Tuning a nanobody against a bacterial nuclease

The target is a bacterial nuclease, with this sequence: MDGDTFWLNGVKIRIADIDTPEISEPRCDYEYQLGMRATYRLVELLNDGPFELTTIGSRDEDQYGRKLRVVTRGGRSLGDQLVSEGLARTWTGRREPWC

The starting nanobody, numbered sequentially along its chain, is: QVQLVESGGGLVQAGGSLRLSCAASGRTDSIDSMAWFRRAPGKEREFVAAIRVSSGRTYYTDSVKGRFTISRDHAKNTVSLQMNSLRPEDTAVYYCAARLVRPKSYVNYFSWGQGTRVTVSA

Modelled complex:
Amino acid sequence: MDGDTFWLNGVKIRIADIDTPEISEPRCDYEYQLGMRATYRLVELLNDGPFELTTIGSRDEDQYGRKLRVVTRGGRSLGDQLVSEGLARTWTGRREPWC
Amino acid sequence: QVQLVESGGGLVQAGGSLRLSCAASGRTDSIDSMAWFRRAPGKEREFVAAIRVSSGRTYYTDSVKGRFTISRDHAKNTVSLQMNSLRPEDTAVYYCAARLVRPKSYVNYFSWGQGTRVTVSA
């Protein structure tokens, strides 16, 4: 339900290669507005056409039961597209503050 | 399904004021926040303001702080944007958006209105 998470047919997908700003519990107005932009853009990208879901390594789910996937189109990561637009950061193993 | 209808756009001189309204109908209990975005010609759609339904907390992009106020009316199915001290750079089509709670697919994360045009003349 944000820029790095979406629902697909009742299954919650976490886009494993990126991190986006929080919109549920943002720490500042900048985080919320950037998170809303990232969410809007993700929905737009997903609607532009078909995409593939692939795992990273052997892990299928995180501790919250979300499916861990990289989203690709024609071999290109949609997560990387969000990073290139300034709406996400490449996942480094931990969340970094947005403000 | 949630339907959004904007109203209140128009032509106004710089320094003037305008009030936009957005009426929501349908499954409005599924809305967790309402927002205004705007799109100027040749530019990407940008966030303007939002209000969270549960808490009433508001958020604004920096360029409108102190000039624009987002609020919900007594019906709670209508959100308004009071725009004061308008500038020519505020000229855009303004879109109402509703972010929905727990859609079953990414297709339904947002519901959007058709937009209302605001023109600010020098």

All structures and binding outcomes here are computed predictions, not measurements.

1. Is this binder improved by V107->S/Y109->M? It appears so: predicted binding strengthens, and this variant becomes the running best. In CDR3, methionine keeps Y109's packing against target M1 and V43 but gives up F6 and W7, while position 107 still only grazes target N47. Framework F37 newly reaches target Y40, though the contacts offer no clear explanation for the gain.

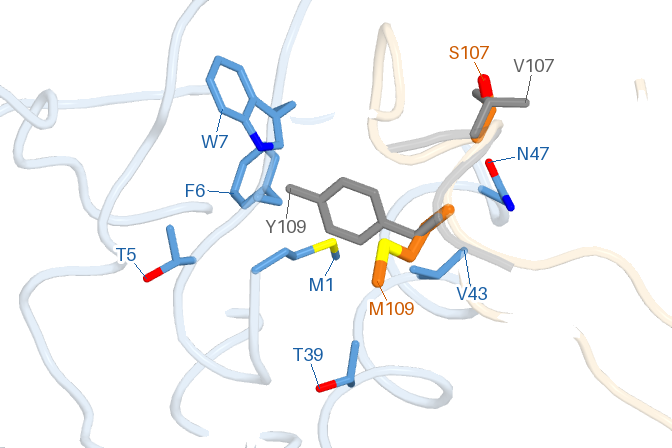
Y109->M and V107->S near target M1, V43 and N47, with old side chains gray, new ones orange and target residues blue. These views use one predicted model apiece and draw its polar contacts as dashes; some don't hold up in repeat predictions, and the text doesn't count them.

2. Should we expect R52->Q/F110->W to boost binding? No, expect a steep decline. CDR2 position 52 loses its contact with target Y32. In CDR3, F110 lies against M36, T39, Y40 and V43 on a target helix, whereas tryptophan reaches only Y40 and V43, suggesting that the larger ring fits poorly.

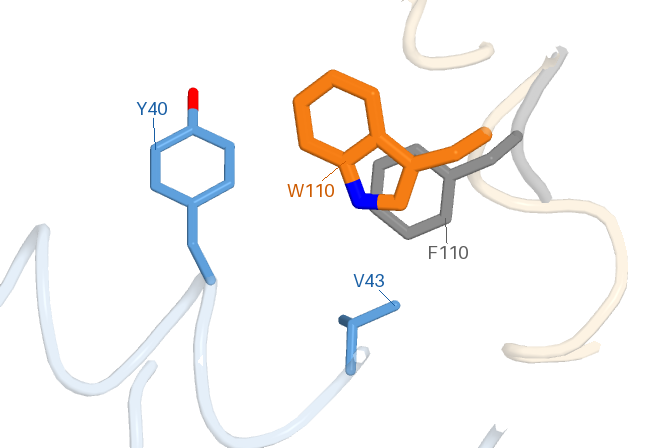
F110->W beside target Y40 and V43, with the old binder laid onto the new pose.

3. How does the Y59->I/Y106->M variant bind compared with the running best? Far more weakly, the prediction says, with no reliable placement on the target. CDR2's Y59 normally rests against target D29 and Y32, and CDR3's Y106 against F6, L8, L46, N47 and F51. Removing both rings probably sacrifices broad packing surfaces.

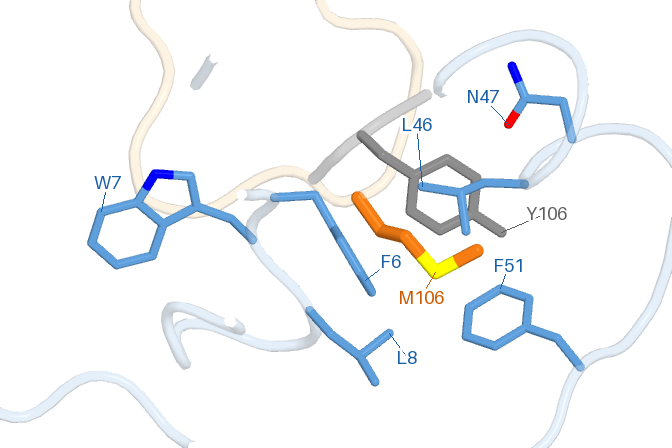
Y106->M among target F6, L8, L46 and F51.

4. Does S33->M/F110->Q make a better or a worse binder? A much worse one in the model, with no dependable binding arrangement. CDR1's S33 only brushes target Y32 and M36, and methionine may crowd them. Glutamine puts a polar amide where F110 covers a largely hydrophobic helix face.

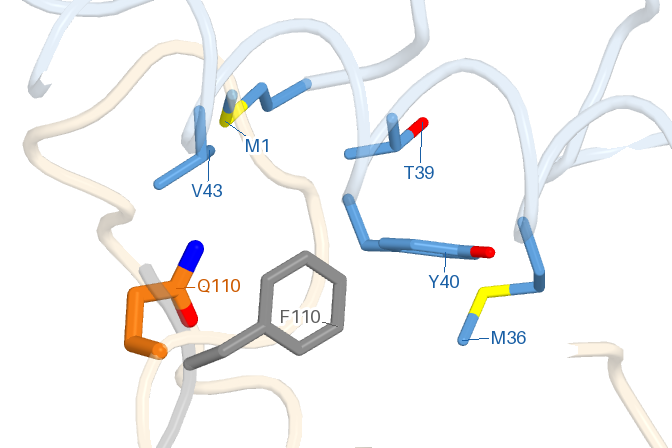
F110->Q near target M36, Y40 and V43, with the variant laid onto the earlier pose.

5. Is the binder improved by Y59->R/S105->L? It appears not; predicted binding worsens sharply, and the complex becomes uncertain. Arginine might seem a good partner for target D29, but it replaces a ring that also meets target Y32. CDR3's S105 meanwhile loses the hydroxyl that bonds to target W7's backbone.

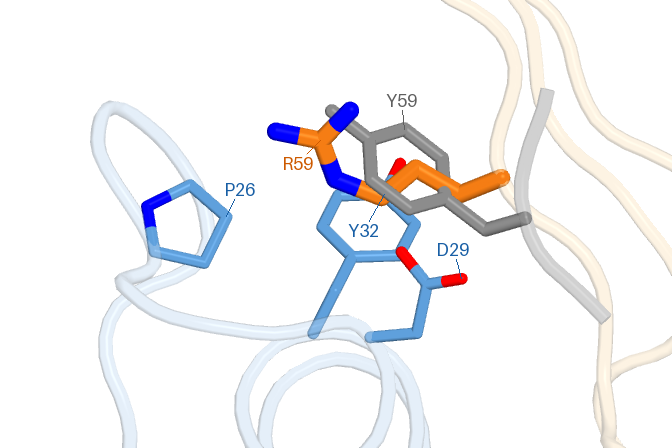
Y59->R beside target P26, D29 and Y32.

6. Should we expect a boost from S33->W/Y59->W? No, expect a large drop, with no convincing docked structure. Both original residues sit beside target Y32, so two bulky tryptophans may overfill the space around it.

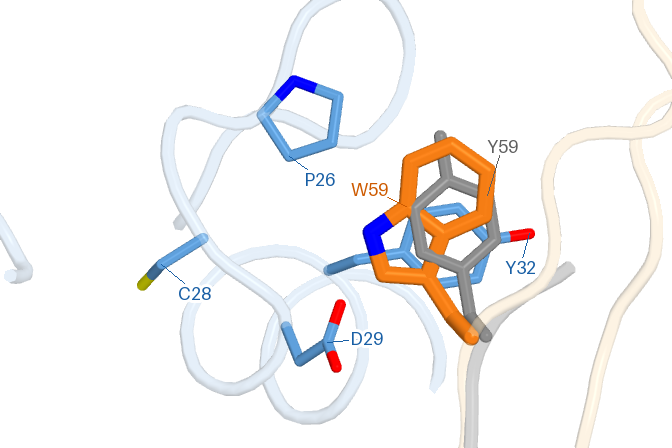
Y59->W near target P26, C28, D29 and Y32.

7. How does S33->Y/Y59->L compare with the running best? It is predicted to bind much more weakly, and its position is unresolved. A large ring replaces the serine skimming target Y32, while branched leucine replaces the flat ring against target D29 and Y32. Either change in shape could be responsible.

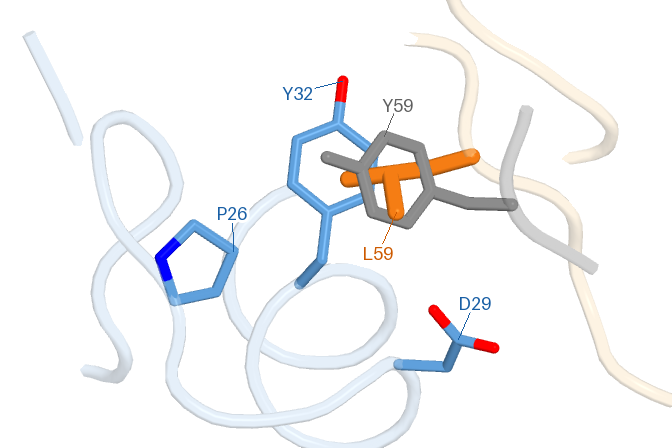
Y59->L alongside target P26, D29 and Y32.

8. Is the binder better or worse with A50->L/F110->Y? Far worse, by prediction, without a trustworthy bound structure. CDR2's tiny A50 already touches target Y32, so leucine may not fit. Tyrosine keeps F110's ring but adds a hydroxyl, which could be costly to bury against the target helix.

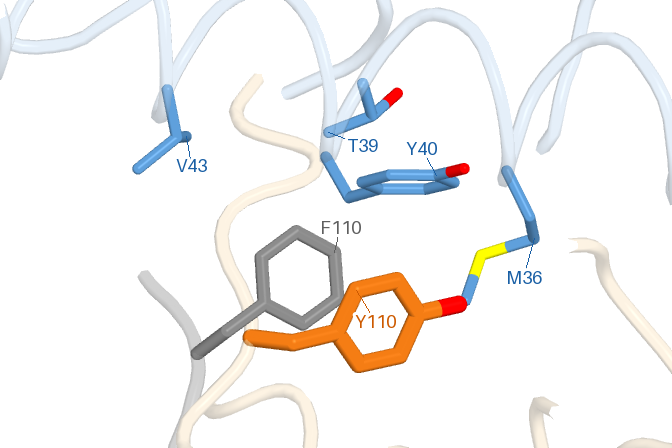
F110->Y by target M36, T39, Y40 and V43, with the variant overlaid on the earlier pose.

9. Does R52->L/Y59->W/Y106->N improve the binder? Apparently not; computed binding falls steeply, and no clear orientation emerges. The CDR2 replacements reshape two residues touching target Y32. Small, polar asparagine also seems a poor substitute for Y106 among the target's hydrophobic F6, L8, L46 and F51.

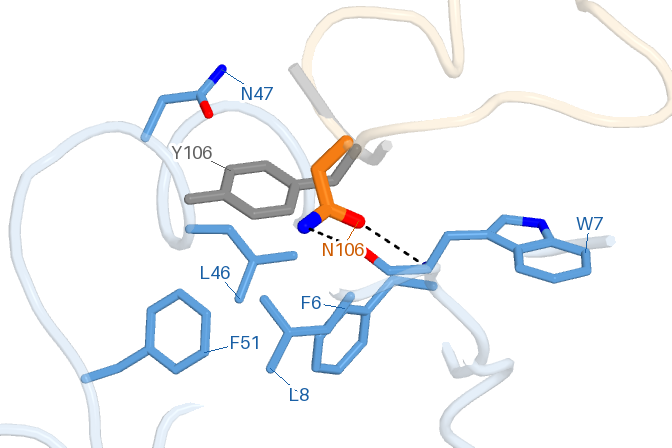
Y106->N amid target F6, L8, L46 and F51.

10. Should A50->T/P103->N/S105->I boost binding? No, expect a severe decline, with the binding geometry left in doubt. Threonine adds bulk where A50 meets target Y32. CDR3 gives up a proline resting on target W7 and a serine bonded to that residue's backbone, and losing proline's rigidity may also loosen the loop.

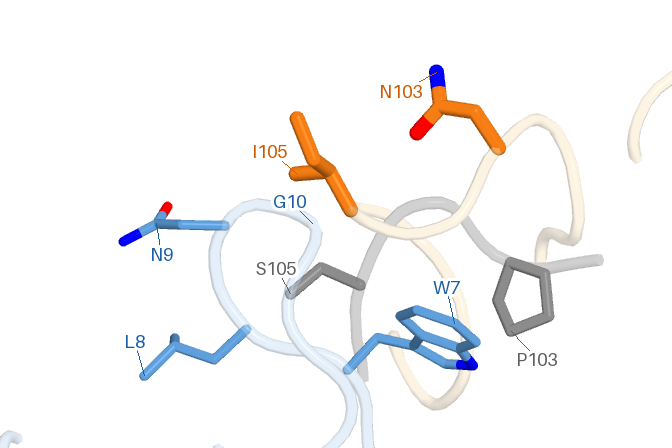
S105->I and P103->N near target W7, L8, N9 and G10.

11. How does the R99->S/Y106->H variant bind relative to the running best? More weakly, according to the model. CDR3's R99 bonds to target M1's backbone and touches M36, while serine makes no lasting contact. Histidine keeps much of Y106's packing and gains a hydrogen bond to target N47, but loses L8. The new bond apparently cannot offset the combined losses.

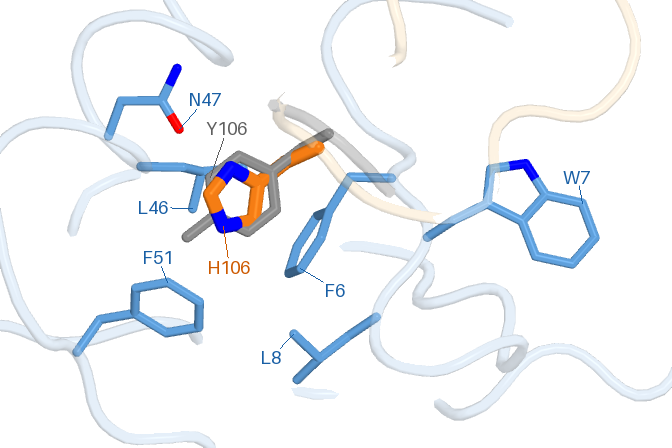
Y106->H with target F6, L8, N47 and F51.

12. Does Y106->I/S107->Y give a better or a worse binder? A worse one, as modeled. Y107 gains packing against target L46 and N47. Isoleucine, however, picks up target V43 at the cost of L8, N47, F51 and the backbone hydrogen bond with W7. Binder K104's backbone bond with target G10 also disappears, suggesting that CDR3 pairs less well with the target's strand.

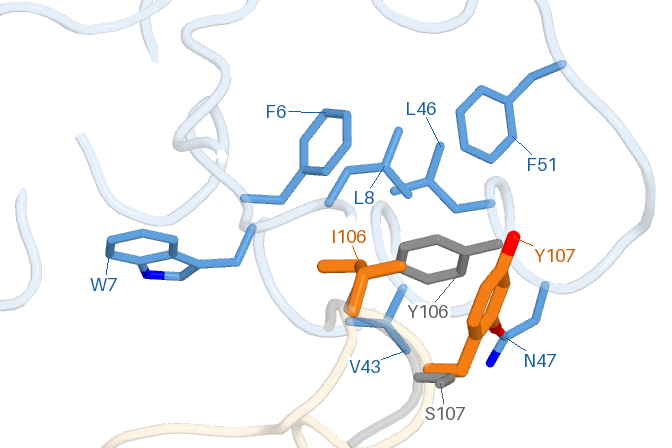
Y106->I and S107->Y near target F6, V43, L46 and N47.

13. Is this binder improved by Y59->F/S107->K? It appears not; predicted binding is about the same, so the running best stays. Phenylalanine keeps target D29 and Y32 and adds P26, suggesting that the ring matters more than the hydroxyl. Lysine, like serine, scarcely reaches target N47.

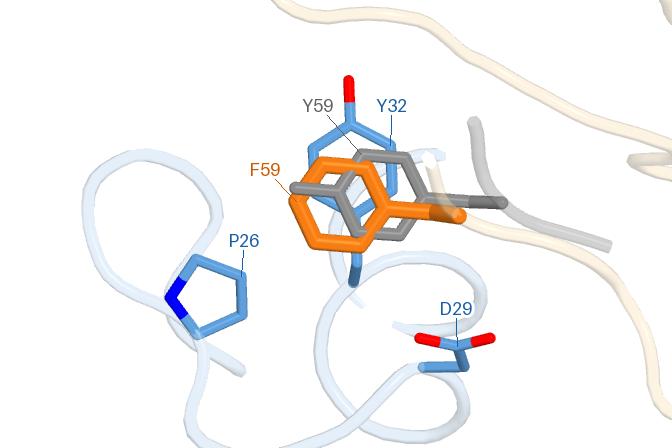
Y59->F next to target P26, D29 and Y32.

14. Should we expect R99->Y/S105->N to boost binding? Yes, a boost is predicted, and both replacements join the running best. Position 99 trades its bond to target M1 and contact with M36 for packing on T39. Position 105 trades its bond to target W7 for packing on L8. The new packing may be worth more than the old bonds, though neither replacement can be credited alone.

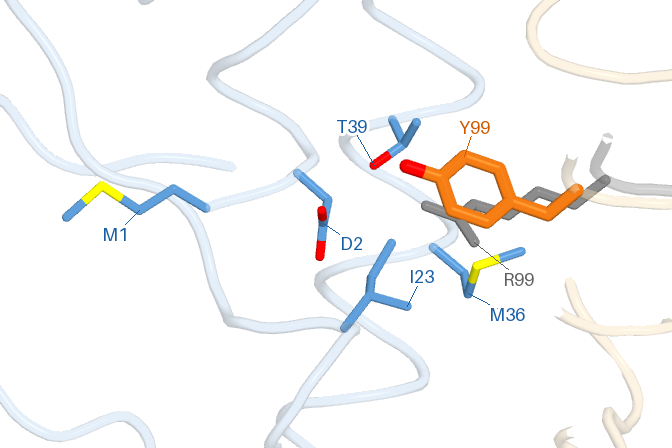
R99->Y among target M1, I23, M36 and T39.

15. How does S33->L/R102->E bind compared with the new running best? Much more weakly, by prediction. Leucine swaps S33's hydrogen bond to target Y32 for packing, and CDR3 position 102 stays against target W7 despite its reversed charge. Contacts are even gained elsewhere, so they explain little. Crowding at 33 is possible, as is a poorer match between glutamate and the electron-rich tryptophan ring.

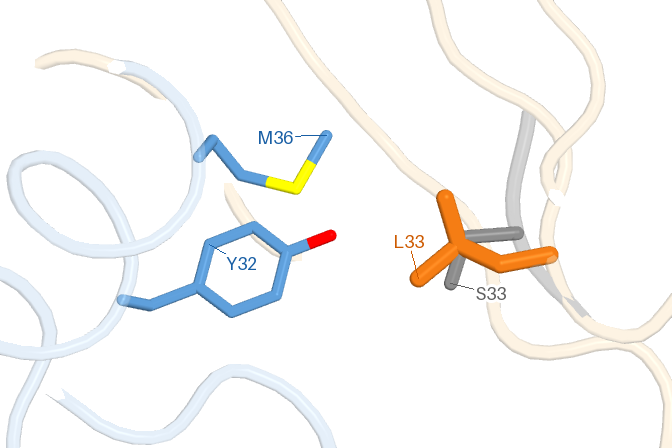
S33->L beside target Y32 and M36.

16. Would A50->L/F110->R leave the binder better or worse? Far worse, in a prediction that finds no credible bound arrangement. Leucine again adds bulk beside target Y32, while arginine brings a charge to the largely nonpolar patch that F110 covers. Both are plausible liabilities.

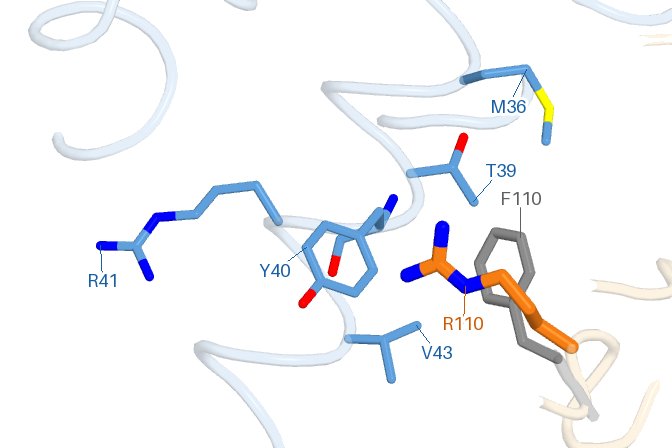
F110->R near target M36, Y40, R41 and V43, with the variant placed on the earlier pose.

17. Is the binder improved by S33->A/R52->K/K104->R? It appears so; computed binding strengthens, and all three are carried forward. Alanine gives up the hydrogen bond to target Y32, and lysine leans on that ring instead of bonding to the backbone of target I23 and S24. In CDR3, R104 keeps the backbone bonds with target N9 and G10 and adds packing on N9. Binder N105 also gains a bond to target N9, and binder Y99 reaches target I23, so a snugger CDR3 may contribute.

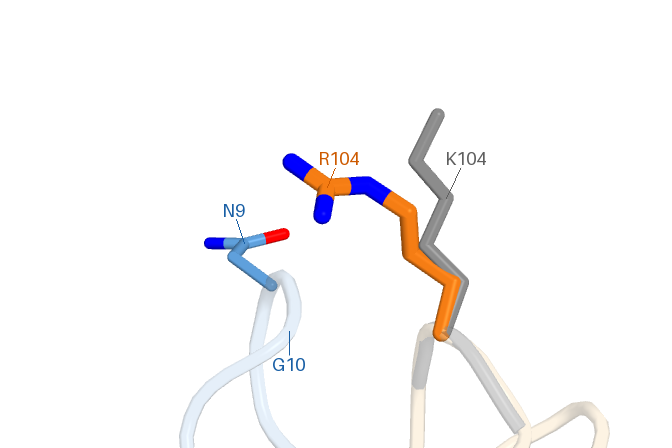
K104->R beside target N9 and G10.

18. Should we expect Y99->R/P103->G to boost binding? No, expect a large decline. Arginine keeps contact with target I23 and restores the bond to M1's backbone, but glycine hardly reaches target W7. Binder R102 and N105 also lose their packing on target W7 and L8, respectively. Flexible glycine may unsettle the loop, although the return to arginine could share the blame.

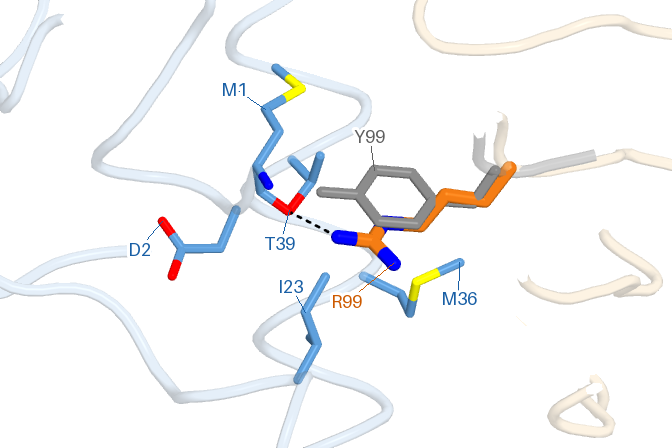
Y99->R near target M1, I23, M36 and T39.

The overall best is variant 17, which carries S33->A/R52->K/R99->Y/K104->R/S105->N/V107->S/Y109->M and is predicted to bind far better than the start, with a confidently modeled interface.

Its sequence is: QVQLVESGGGLVQAGGSLRLSCAASGRTDSIDAMAWFRRAPGKEREFVAAIKVSSGRTYYTDSVKGRFTISRDHAKNTVSLQMNSLRPEDTAVYYCAAYLVRPRNYSNMFSWGQGTRVTVSA

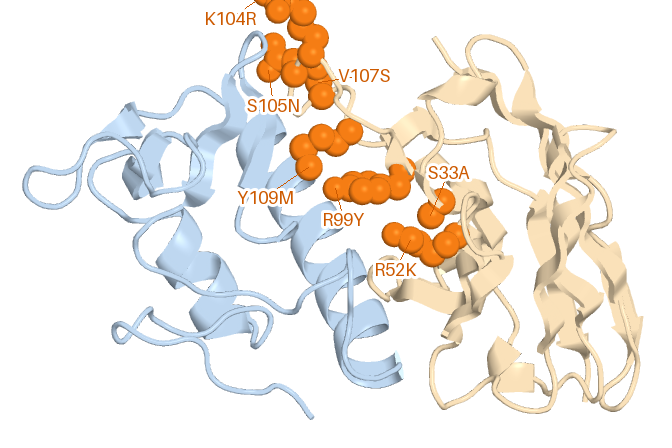
The final complex, with the target pale blue, the binder pale orange and side chains that differ from the start as orange spheres.

So what does this nuclease want? The predictions favor two aromatic anchors in CDR3: tyrosine at 106 against target F6, L8, L46 and F51, and phenylalanine at 110 against target M36, T39, Y40 and V43. Framework F37, F47 and W112 add packing along that same helix. Around target Y32, they favor small residues at binder positions 33 and 50, tyrosine or phenylalanine at 59, and a long, positive side chain at 52.

The predictions also favor a CDR3 whose backbone pairs with target W7, N9 and G10, with binder R102 and P103 resting on W7. Binder Y99, R104, N105 and M109 suit this arrangement, while 107 appears more tolerant. Because every replacement comes in combination, these preferences are inferences. They argue against adding bulk at 33 or 50, removing or enlarging the ring at 59, making 102 acidic, giving up the proline at 103, or swapping either aromatic anchor, even for another ring.